# Side-chain changes in a minibinder against a MerR family regulator

A tyrosine stands out from one helix of the site studied here, on a MerR family transcriptional regulator from Bacillota. Around it lie small hydroxyl side chains, lysines and arginines, and a few nonpolar residues. All structures and binding outcomes described below were computer predictions, not measurements.

Target sequence: MSYTIKEVSEMTNLSISTLRYYDKMGLLPGLKRKESGYRMFSEGDLEMLKIIDAFKKAGLRIKDMQHYLALAFKGESTLEERYQIFLKQETVLKEKIAELQAALEITRRKIAYYEAACKAGTESLLPPAFCLRPTQK

Starting binder sequence: SEREEFFYAIDDVYDENIDKLAAEMGMEPEDLHDAYDAMMKELKASDFYEKYGDLSGKEALKVVLEKIKERLQ

In silico complex, binder last:
């Protein structure tokens, strides 16, 4: 089964320009073209786009993705190196999740504060630790 | 659609010139692309087409790049 670039853009929520850019950068080595010149995306290309997305979310740059592909091209001699890349990626992603969870915790505390303040019509009856307004003094 | 073709025309000029544009803006191509992609998603959801839809892809790209510059200031 093959897909047009427009179909892939809709399926992945990646812009056509982004898909062209990834192709230009060599991140889609299996990508084929029809005789008309149009790109034909395979299921394998879609899987590669998922991997690229995960790398990007983990903060990897295009050159890091190119390095991963170069390792993969060398075959089984690089299996351990490629495995370590994803172990590190897991650690980075877990750290990002923890950072977002900490920010969410603070946000929830402020929501509870303002819910109480809005019900009371004042901030003066609430613990000072939650108030963003500078205390007088 | 005409709306889609307008934005495709902008993308076509951009795609052909990304390295030159990045150099002119003092940016890495990857960083310009991320900014461009984010801006285009925003503009597609806005009245940008209603305001600028009569411009060529090249002229409209110039407006897009100015908006990126302003955001990065």
């Amino acid at each position: 089964m093959s897909y047009t670039i427009k179909e892939v853009s809709e399926m992945t929520n990646l812009s056509i320009s982004t898909l062209r850019y990834y192709d230009k950068m060599g991140l889609l080595p299996g990508l084929k073209r029809k005789e008309s010149g149009y790109r034909m995306f395979s299921e394998g290309d879609l899987e590669m786009l998922k991997i690229i997305d995960a790398f990007k979310k983990a903060g990897l740059r295009i050159k890091d993705m190119q390095h991963y592909l170069a390792l993969a091209f060398k075959g089984e001699s690089t299996l351990e190196e490629r495995y370590q890349i994803f172990l590190k990626q897991e650690t980075v992603l877990k750290e990002k999740i923890a950072e977002l969870q900490a920010a969410l915790e603070i946000t929830r505390r402020k929501i509870a504060y303002y819910e109480a303040a809005c019900k009371a019509g004042t901030e003066s009856l609430l613990p000072p630790a939650f108030c963003l307004r500078p205390t007088q003094k | 659609s005409e709306r889609e073709e307008f934005f495709y025309a902008i993308d076509d000029v951009y795609d052909e010139n990304i390295d030159k544009l990045a150099a002119e803006m003092g940016m890495e191509p990857e960083d310009l692309h991320d900014a461009y992609d984010a801006m285009m998603k925003e503009l597609k959801a806005s009245d940008f087409y209603e305001k600028y839809g009569d411009l060529s892809g090249k002229e409209a790209l110039k407006v897009v790049l100015e908006k990126i510059k302003e955001r990065l200031q």

The 73-residue binder met the site with two helices. On the first, Asp12, Asp15 and Ile18 faced the target's Arg20, Ser17 and Tyr21. On the second, Glu30, Asp31 and Asp34 paired with the target's Lys56 and Arg61, while His33 and Asp37 lay near its Thr18. Each mutant was made from, and compared with, the working design, the best one up to that point. All changes were in the binder.

1. The mutant E4I, D34G, K41N was predicted to impair binding and was set aside. Glu4 and Lys41 had only grazed the target, whereas Asp34, on the second helix, had formed a salt bridge with target Lys56. None of the replacements made a lasting contact. The lost charge pair was the likeliest cause, although glycine also tends to weaken a helix.

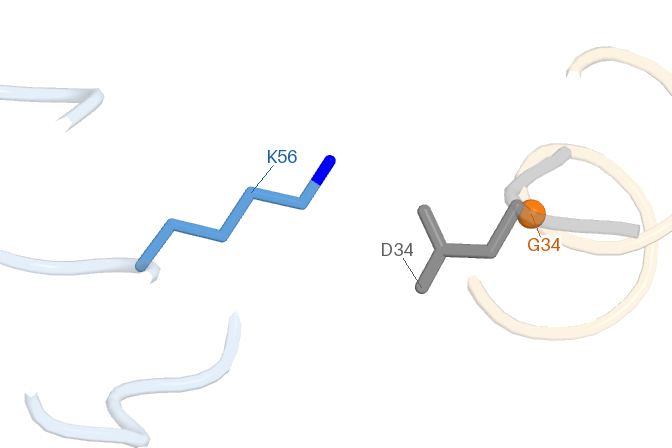
D34G beside target Lys56, with the old side chain in gray, the new in orange and target residues in blue. Each close-up shows one of several predicted models, with close polar atoms joined by dashes; a bond that most other predictions lack is treated as absent in the text.

2. Together, Y8V, D11H and E30Q were predicted to impair binding severely, leaving no reliable docked structure. Tyr8 had rested on target Ile16, and Asp11 had skimmed target Ser17. Glu30 had bridged the target's Lys56 and Arg61 and hydrogen-bonded to its Ile62 backbone. Glutamine keeps the shape of glutamate without the charge, but its share of the loss could not be separated.

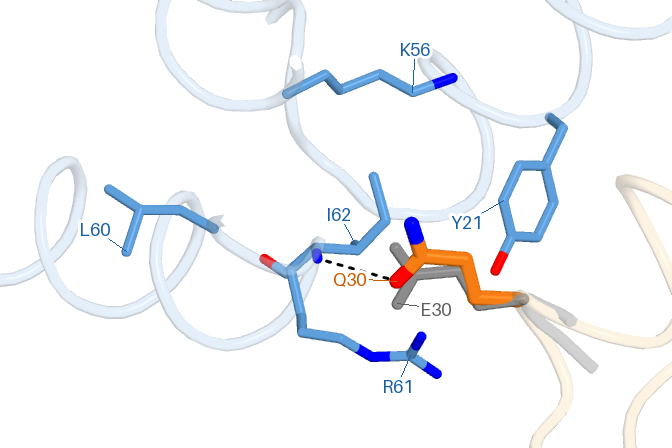
E30Q among target Tyr21, Lys56, Arg61 and Ile62.

3. With I18L, H33F and K41G, the prediction was for greatly impaired binding and an uncertain placement. Ile18 had leaned on target Tyr21. His33 had lain against the target's Ser17, Thr18 and Tyr21 and hydrogen-bonded to Thr18. Phenylalanine supplies a ring but no nitrogen for that bond, which may have contributed.

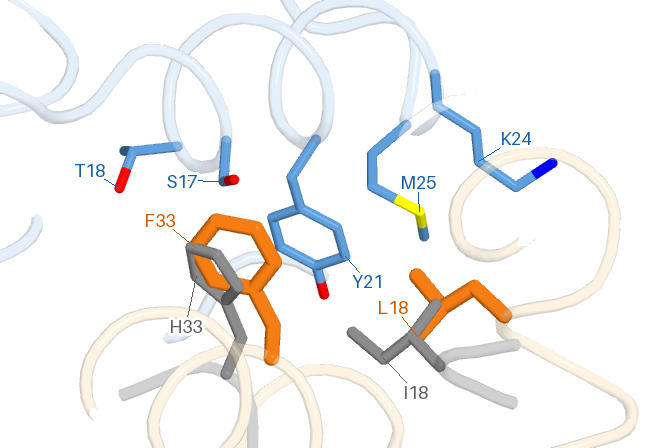
H33F and I18L near target Ser17, Thr18, Tyr21 and Lys24.

4. Y14F with D37E was predicted to impair binding. Position 14 brushed target Ser17 with either ring. Asp37 had hydrogen-bonded to target Ser15 and Thr18, but the longer glutamate reached Ser15 and Ser17 instead, and binder His33 also switched its bond from Thr18 to Ser17. The shorter acid appeared to fit this cluster of hydroxyls better.

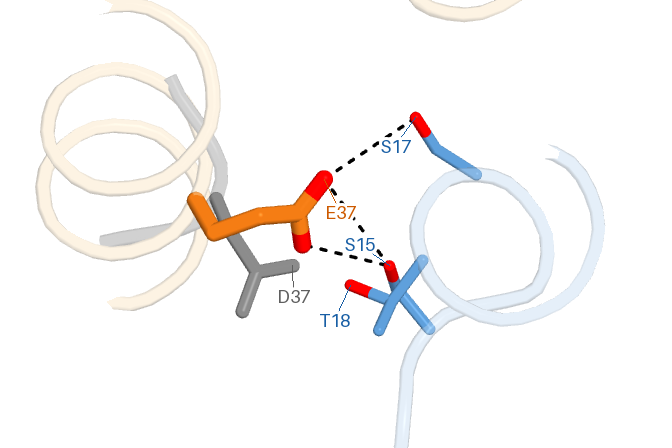
D37E beside target Ser15, Ser17 and Thr18.

5. Pairing D12S with Y14F was predicted to impair binding sharply, and no convincing complex emerged. Asp12, on the first helix, had formed a salt bridge with target Arg20, which a short, neutral serine cannot do. Because the complex had survived Y14F in mutant 4, suspicion fell mainly on the loss of this acid.

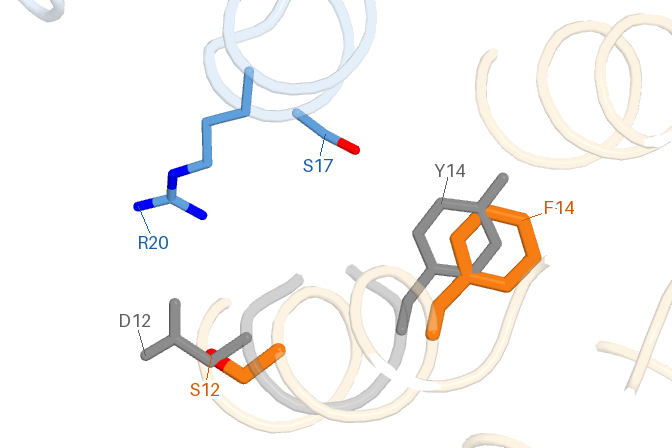
D12S and Y14F near target Ser17 and Arg20.

6. The changes H33K, D34E and D37V were predicted to impair binding greatly. All lay along the second helix, and the binder no longer had a dependable position. Lysine replaced the ring against target Tyr21 with a flexible cation, glutamate lengthened the partner of target Lys56, and valine removed the hydrogen bonds to target Ser15 and Thr18. Any of these could have mattered.

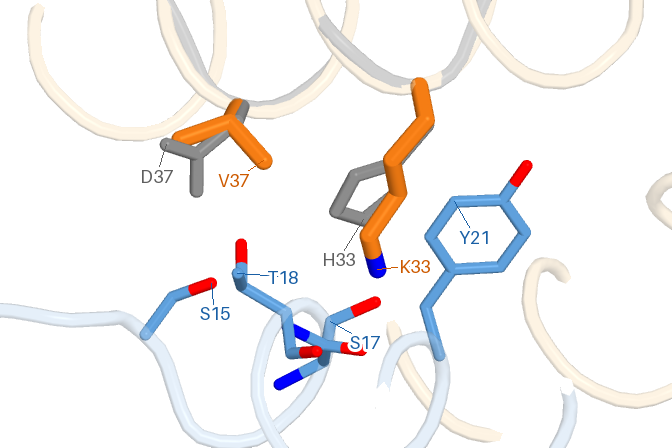
H33K and D37V, laid onto the earlier design's pose, near target Ser15, Ser17, Thr18 and Tyr21.

7. For E4Q with D37I, the calculation pointed to impaired binding. Gln4 lost a marginal contact with target Lys6, and binder Tyr8 slipped off target Ile16. Ile37 only grazed the target's Ser15, Ser17 and Thr18. A hydrocarbon side chain cannot accept hydrogen bonds from these hydroxyls, which probably made it a poor substitute for aspartate.

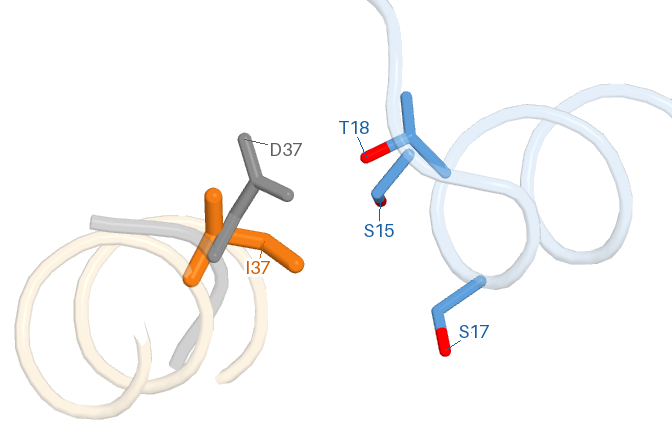
D37I beside target Ser15, Ser17 and Thr18.

8. A large impairment of binding was predicted for E4Y, D15G and E30S, with no trustworthy arrangement of the chains. Glycine removed the side chain that had engaged target Ser17 and Arg20, and serine was probably too short to span the space by target Lys56, Arg61 and Ile62. Both helices thus gave up contacting groups at once.

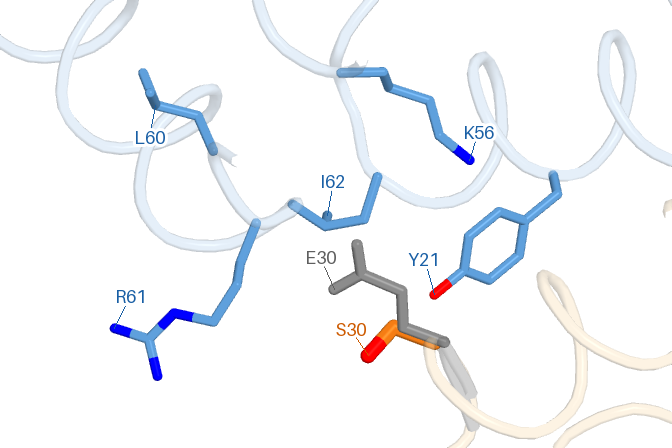
E30S among target Tyr21, Lys56, Arg61 and Ile62.

9. The combination E4Y, Y8W, D31W was predicted to impair binding. Tyr4 made only glancing contacts, and Trp8 barely reached target Arg20, whereas Tyr8 had sat against target Ile16. Trp31 lay on target Arg61 in place of the salt bridge from Asp31. The added aromatic bulk seemingly did not repay the contacts it displaced.

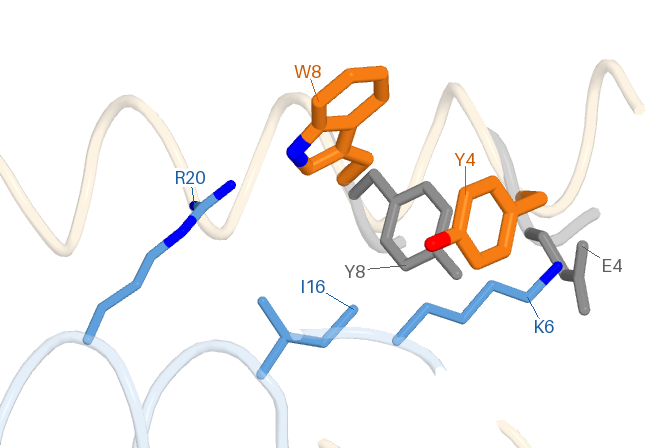
Y8W and E4Y near target Lys6, Ile16 and Arg20.

10. Binding was predicted to be severely impaired by D12K, H33Y and D37N, and the docking became unreliable. Lys12 put a positive charge where an acid had paired with target Arg20. Tyr33 brought a larger ring to the spot by target Thr18 and Tyr21, and Asn37 removed the charge near target Ser15. Repulsion and crowding were both plausible.

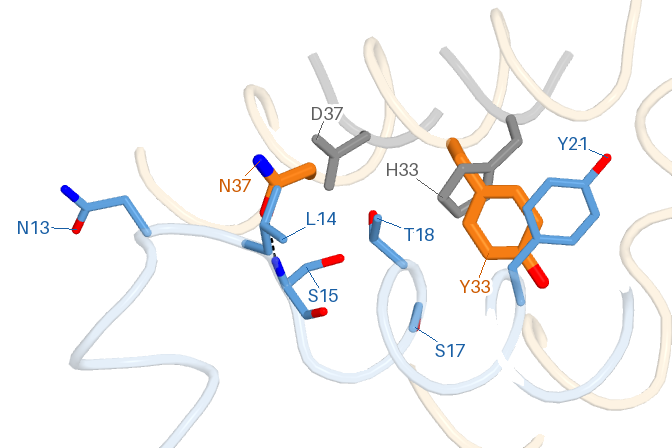
H33Y and D37N near target Ser15, Ser17, Thr18 and Tyr21.

11. The mutant P29S, H33F, D37L was predicted to impair binding heavily and found no settled position. Pro29, at the start of the second helix, had lightly touched target Tyr21. Phe33 and Leu37 could not reproduce the hydrogen bonds to target Ser15 and Thr18, suggesting that this polar patch was ill served by nonpolar partners.

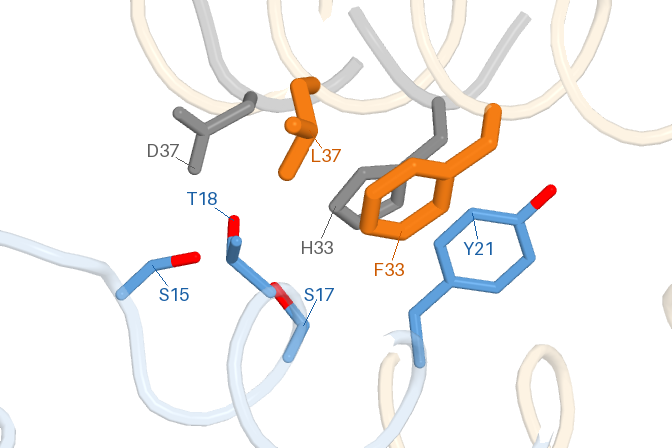
H33F and D37L near target Ser15, Ser17, Thr18 and Tyr21.

12. Y14D, D15N and H33D together were predicted to impair binding greatly, yielding no credible complex. Asp14 replaced a ring at the edge of the interface, and Asn15 gave up the charge pair with target Arg20. Asp33 could still accept hydrogen bonds but had no flat face for target Tyr21, so polarity alone may have been insufficient there.

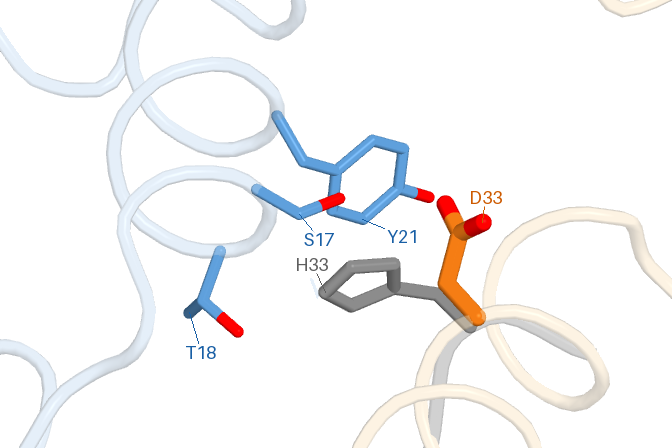
H33D, laid onto the earlier design's pose, near target Ser17, Thr18 and Tyr21.

13. D15I with E28D was predicted to improve binding, and this mutant became the working design. Ile15 traded the polar bonds of aspartate for nonpolar contact with the target's Ser17, Arg20 and Tyr21. In the loop between the helices, Asp28 formed a salt bridge with target Arg61, which Glu28 had scarcely reached. Binder Ile18 gained contact with target Lys24, while binder Asp19 lost its salt bridge to that lysine. Closer packing, the new charge pair, or both could have supplied the gain.

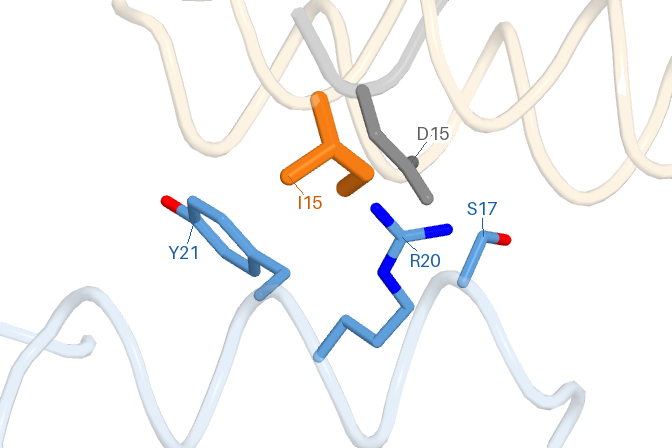
D15I beside target Ser17, Arg20 and Tyr21.

14. Adding E16Y, E30V and D31E was predicted to impair binding sharply and left the binder's position in doubt. Glu16 had made no lasting contact. Valine removed the reach and charge of Glu30 near target Lys56, Arg61 and Ile62, while Glu31 lengthened another partner of Arg61. Disruption of this corner was a reasonable, though unisolated, explanation.

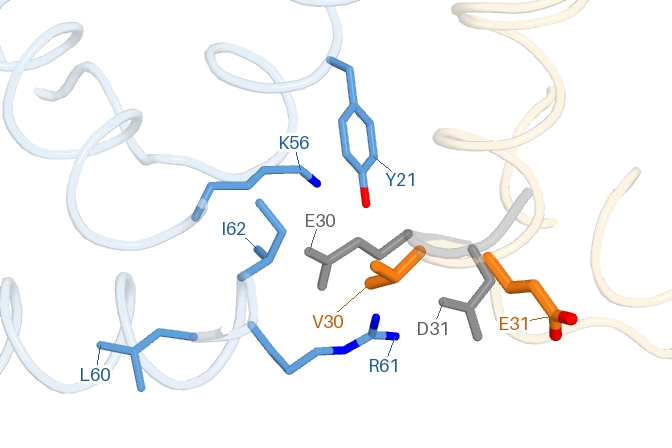
E30V and D31E, laid onto the earlier design's pose, near target Lys56, Arg61 and Ile62.

15. The changes Y8D, I18A and E30L were predicted to improve binding and were carried into the working design. Leu30 gave up the salt bridges of glutamate and nestled against target Lys56 and Ile62, so a charge was not essential there. Asp8 only skimmed target Arg20, and Ala18 still touched target Tyr21. The first helix also found new partners: Ile15 left Tyr21 and gained target Lys24, Glu16 formed a salt bridge with that lysine, and Asp19 met target Met25. Leucine may have suited the nonpolar surface and alanine may have let the helix resettle, but neither was tested alone.

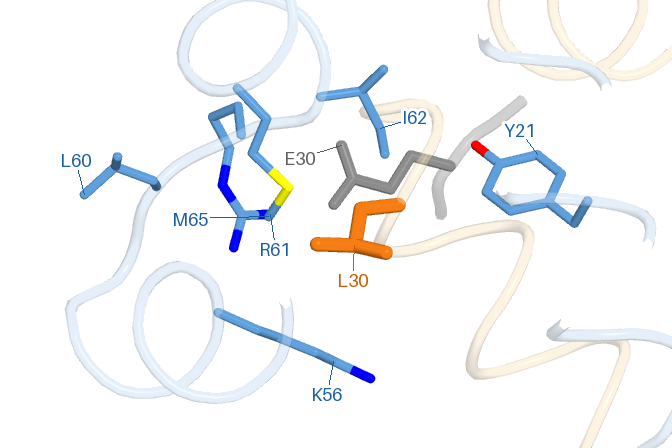
E30L among target Tyr21, Lys56, Arg61, Ile62 and Met65.

16. Impaired binding was predicted for E16S with Y36F. Ser16 barely reached target Lys24, with which Glu16 had formed a salt bridge, while position 36 remained a light contact with target Ser17. Binder Asp11 gained contacts with target Ser17 and Arg20, but these apparently did not offset the lost charge pair.

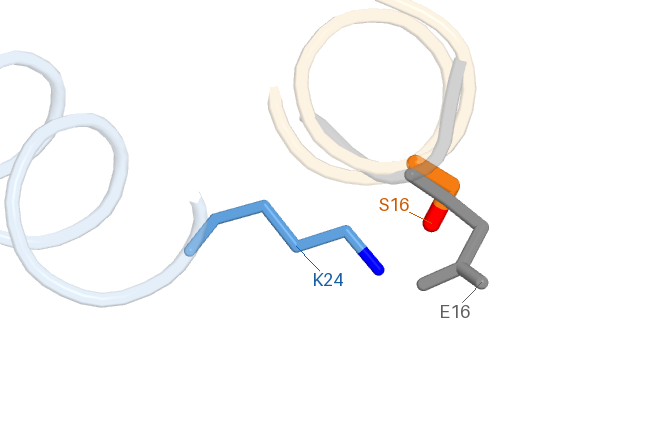
E16S beside target Lys24.

17. L30E with H33D was predicted to impair binding severely, with no dependable docking. The first change withdrew the leucine from target Lys56 and Ile62, and the second removed the ring from target Thr18 and Tyr21. Since Glu30 had supported a complex in earlier designs, the loss of His33 seemed the likelier cause of so large a drop.

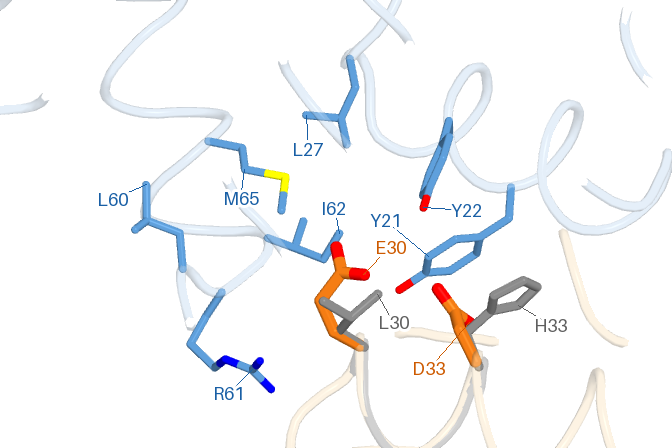
L30E and H33D, laid onto the earlier design's pose, near target Tyr21, Arg61, Ile62 and Met65.

18. In combination, E16V and L30V were predicted to impair binding greatly, and no clear bound arrangement remained. Val16 could not pair with target Lys24, and Val30 had less reach toward target Lys56 and Ile62 than leucine. Losing Glu16 had cost less in mutant 16, which hinted that length mattered at position 30. Valine's poorer fit in helices could also have contributed at either position.

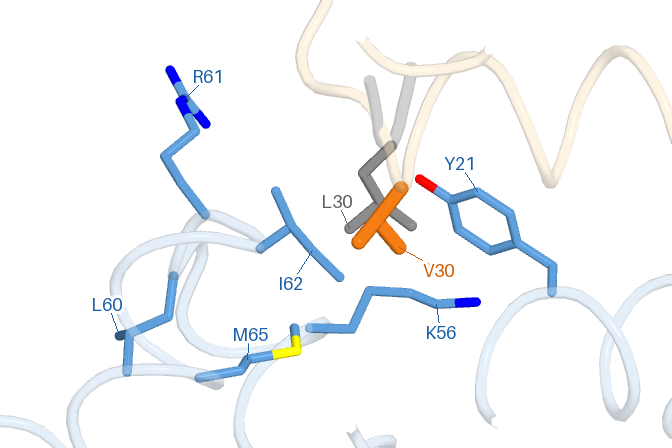
L30V among target Tyr21, Lys56, Arg61, Ile62 and Met65.

19. The mutant I15D, H33I, D37N was predicted to impair binding heavily and gave no reliable complex. Asp15 removed the nonpolar contact with target Arg20 and Lys24, Ile33 could not hydrogen-bond to target Thr18, and Asn37 neutralized the partner of target Ser15. Aspartate had been tolerated at position 15 before, so the second-helix changes were more suspect.

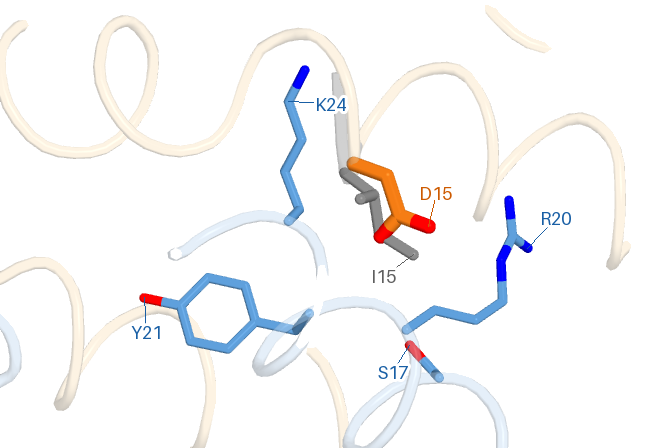
I15D, laid onto the earlier design's pose, near target Ser17, Arg20, Tyr21 and Lys24.

The best design overall was mutant 15, carrying Y8D, D15I, I18A, E28D and E30L. It was predicted to bind far better than the starting design, and its interface was modelled with confidence.

Final binder sequence: SEREEFFDAIDDVYIENADKLAAEMGMDPLDLHDAYDAMMKELKASDFYEKYGDLSGKEALKVVLEKIKERLQ

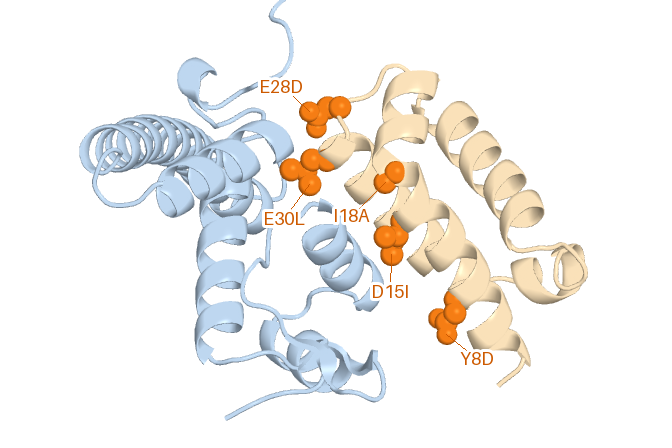
The whole final complex, with the target in pale blue, the binder in pale orange and the side chains that differ from the start as orange spheres.

For this target, the predictions favored a histidine at binder position 33, lying against the target's Tyr21 and hydrogen-bonding to its Thr18. Every mutant that replaced it fared far worse, although each carried other changes too. Beside it they favored a short acid, Asp37, for target Ser15, and on the far side of the tyrosine a small Ala18 was accommodated.

The predictions also favored acids facing the target's positive charges: Asp12 for Arg20, Glu16 for Lys24, Asp28 and Asp31 for Arg61, and Asp34 for Lys56. Among these acids, the best design placed nonpolar side chains, with Ile15 against the target's Arg20 and Lys24, and Leu30 against its Lys56 and Ile62. Lysine and arginine have long hydrocarbon stems, and can therefore take a nonpolar partner alongside and an acid at the tip.

The changes to avoid, on this computed and mostly combined evidence, were replacing His33, putting a longer or nonpolar side chain at position 37, shortening position 30 to valine or serine, and removing the acids at positions 12, 16, 31 and 34.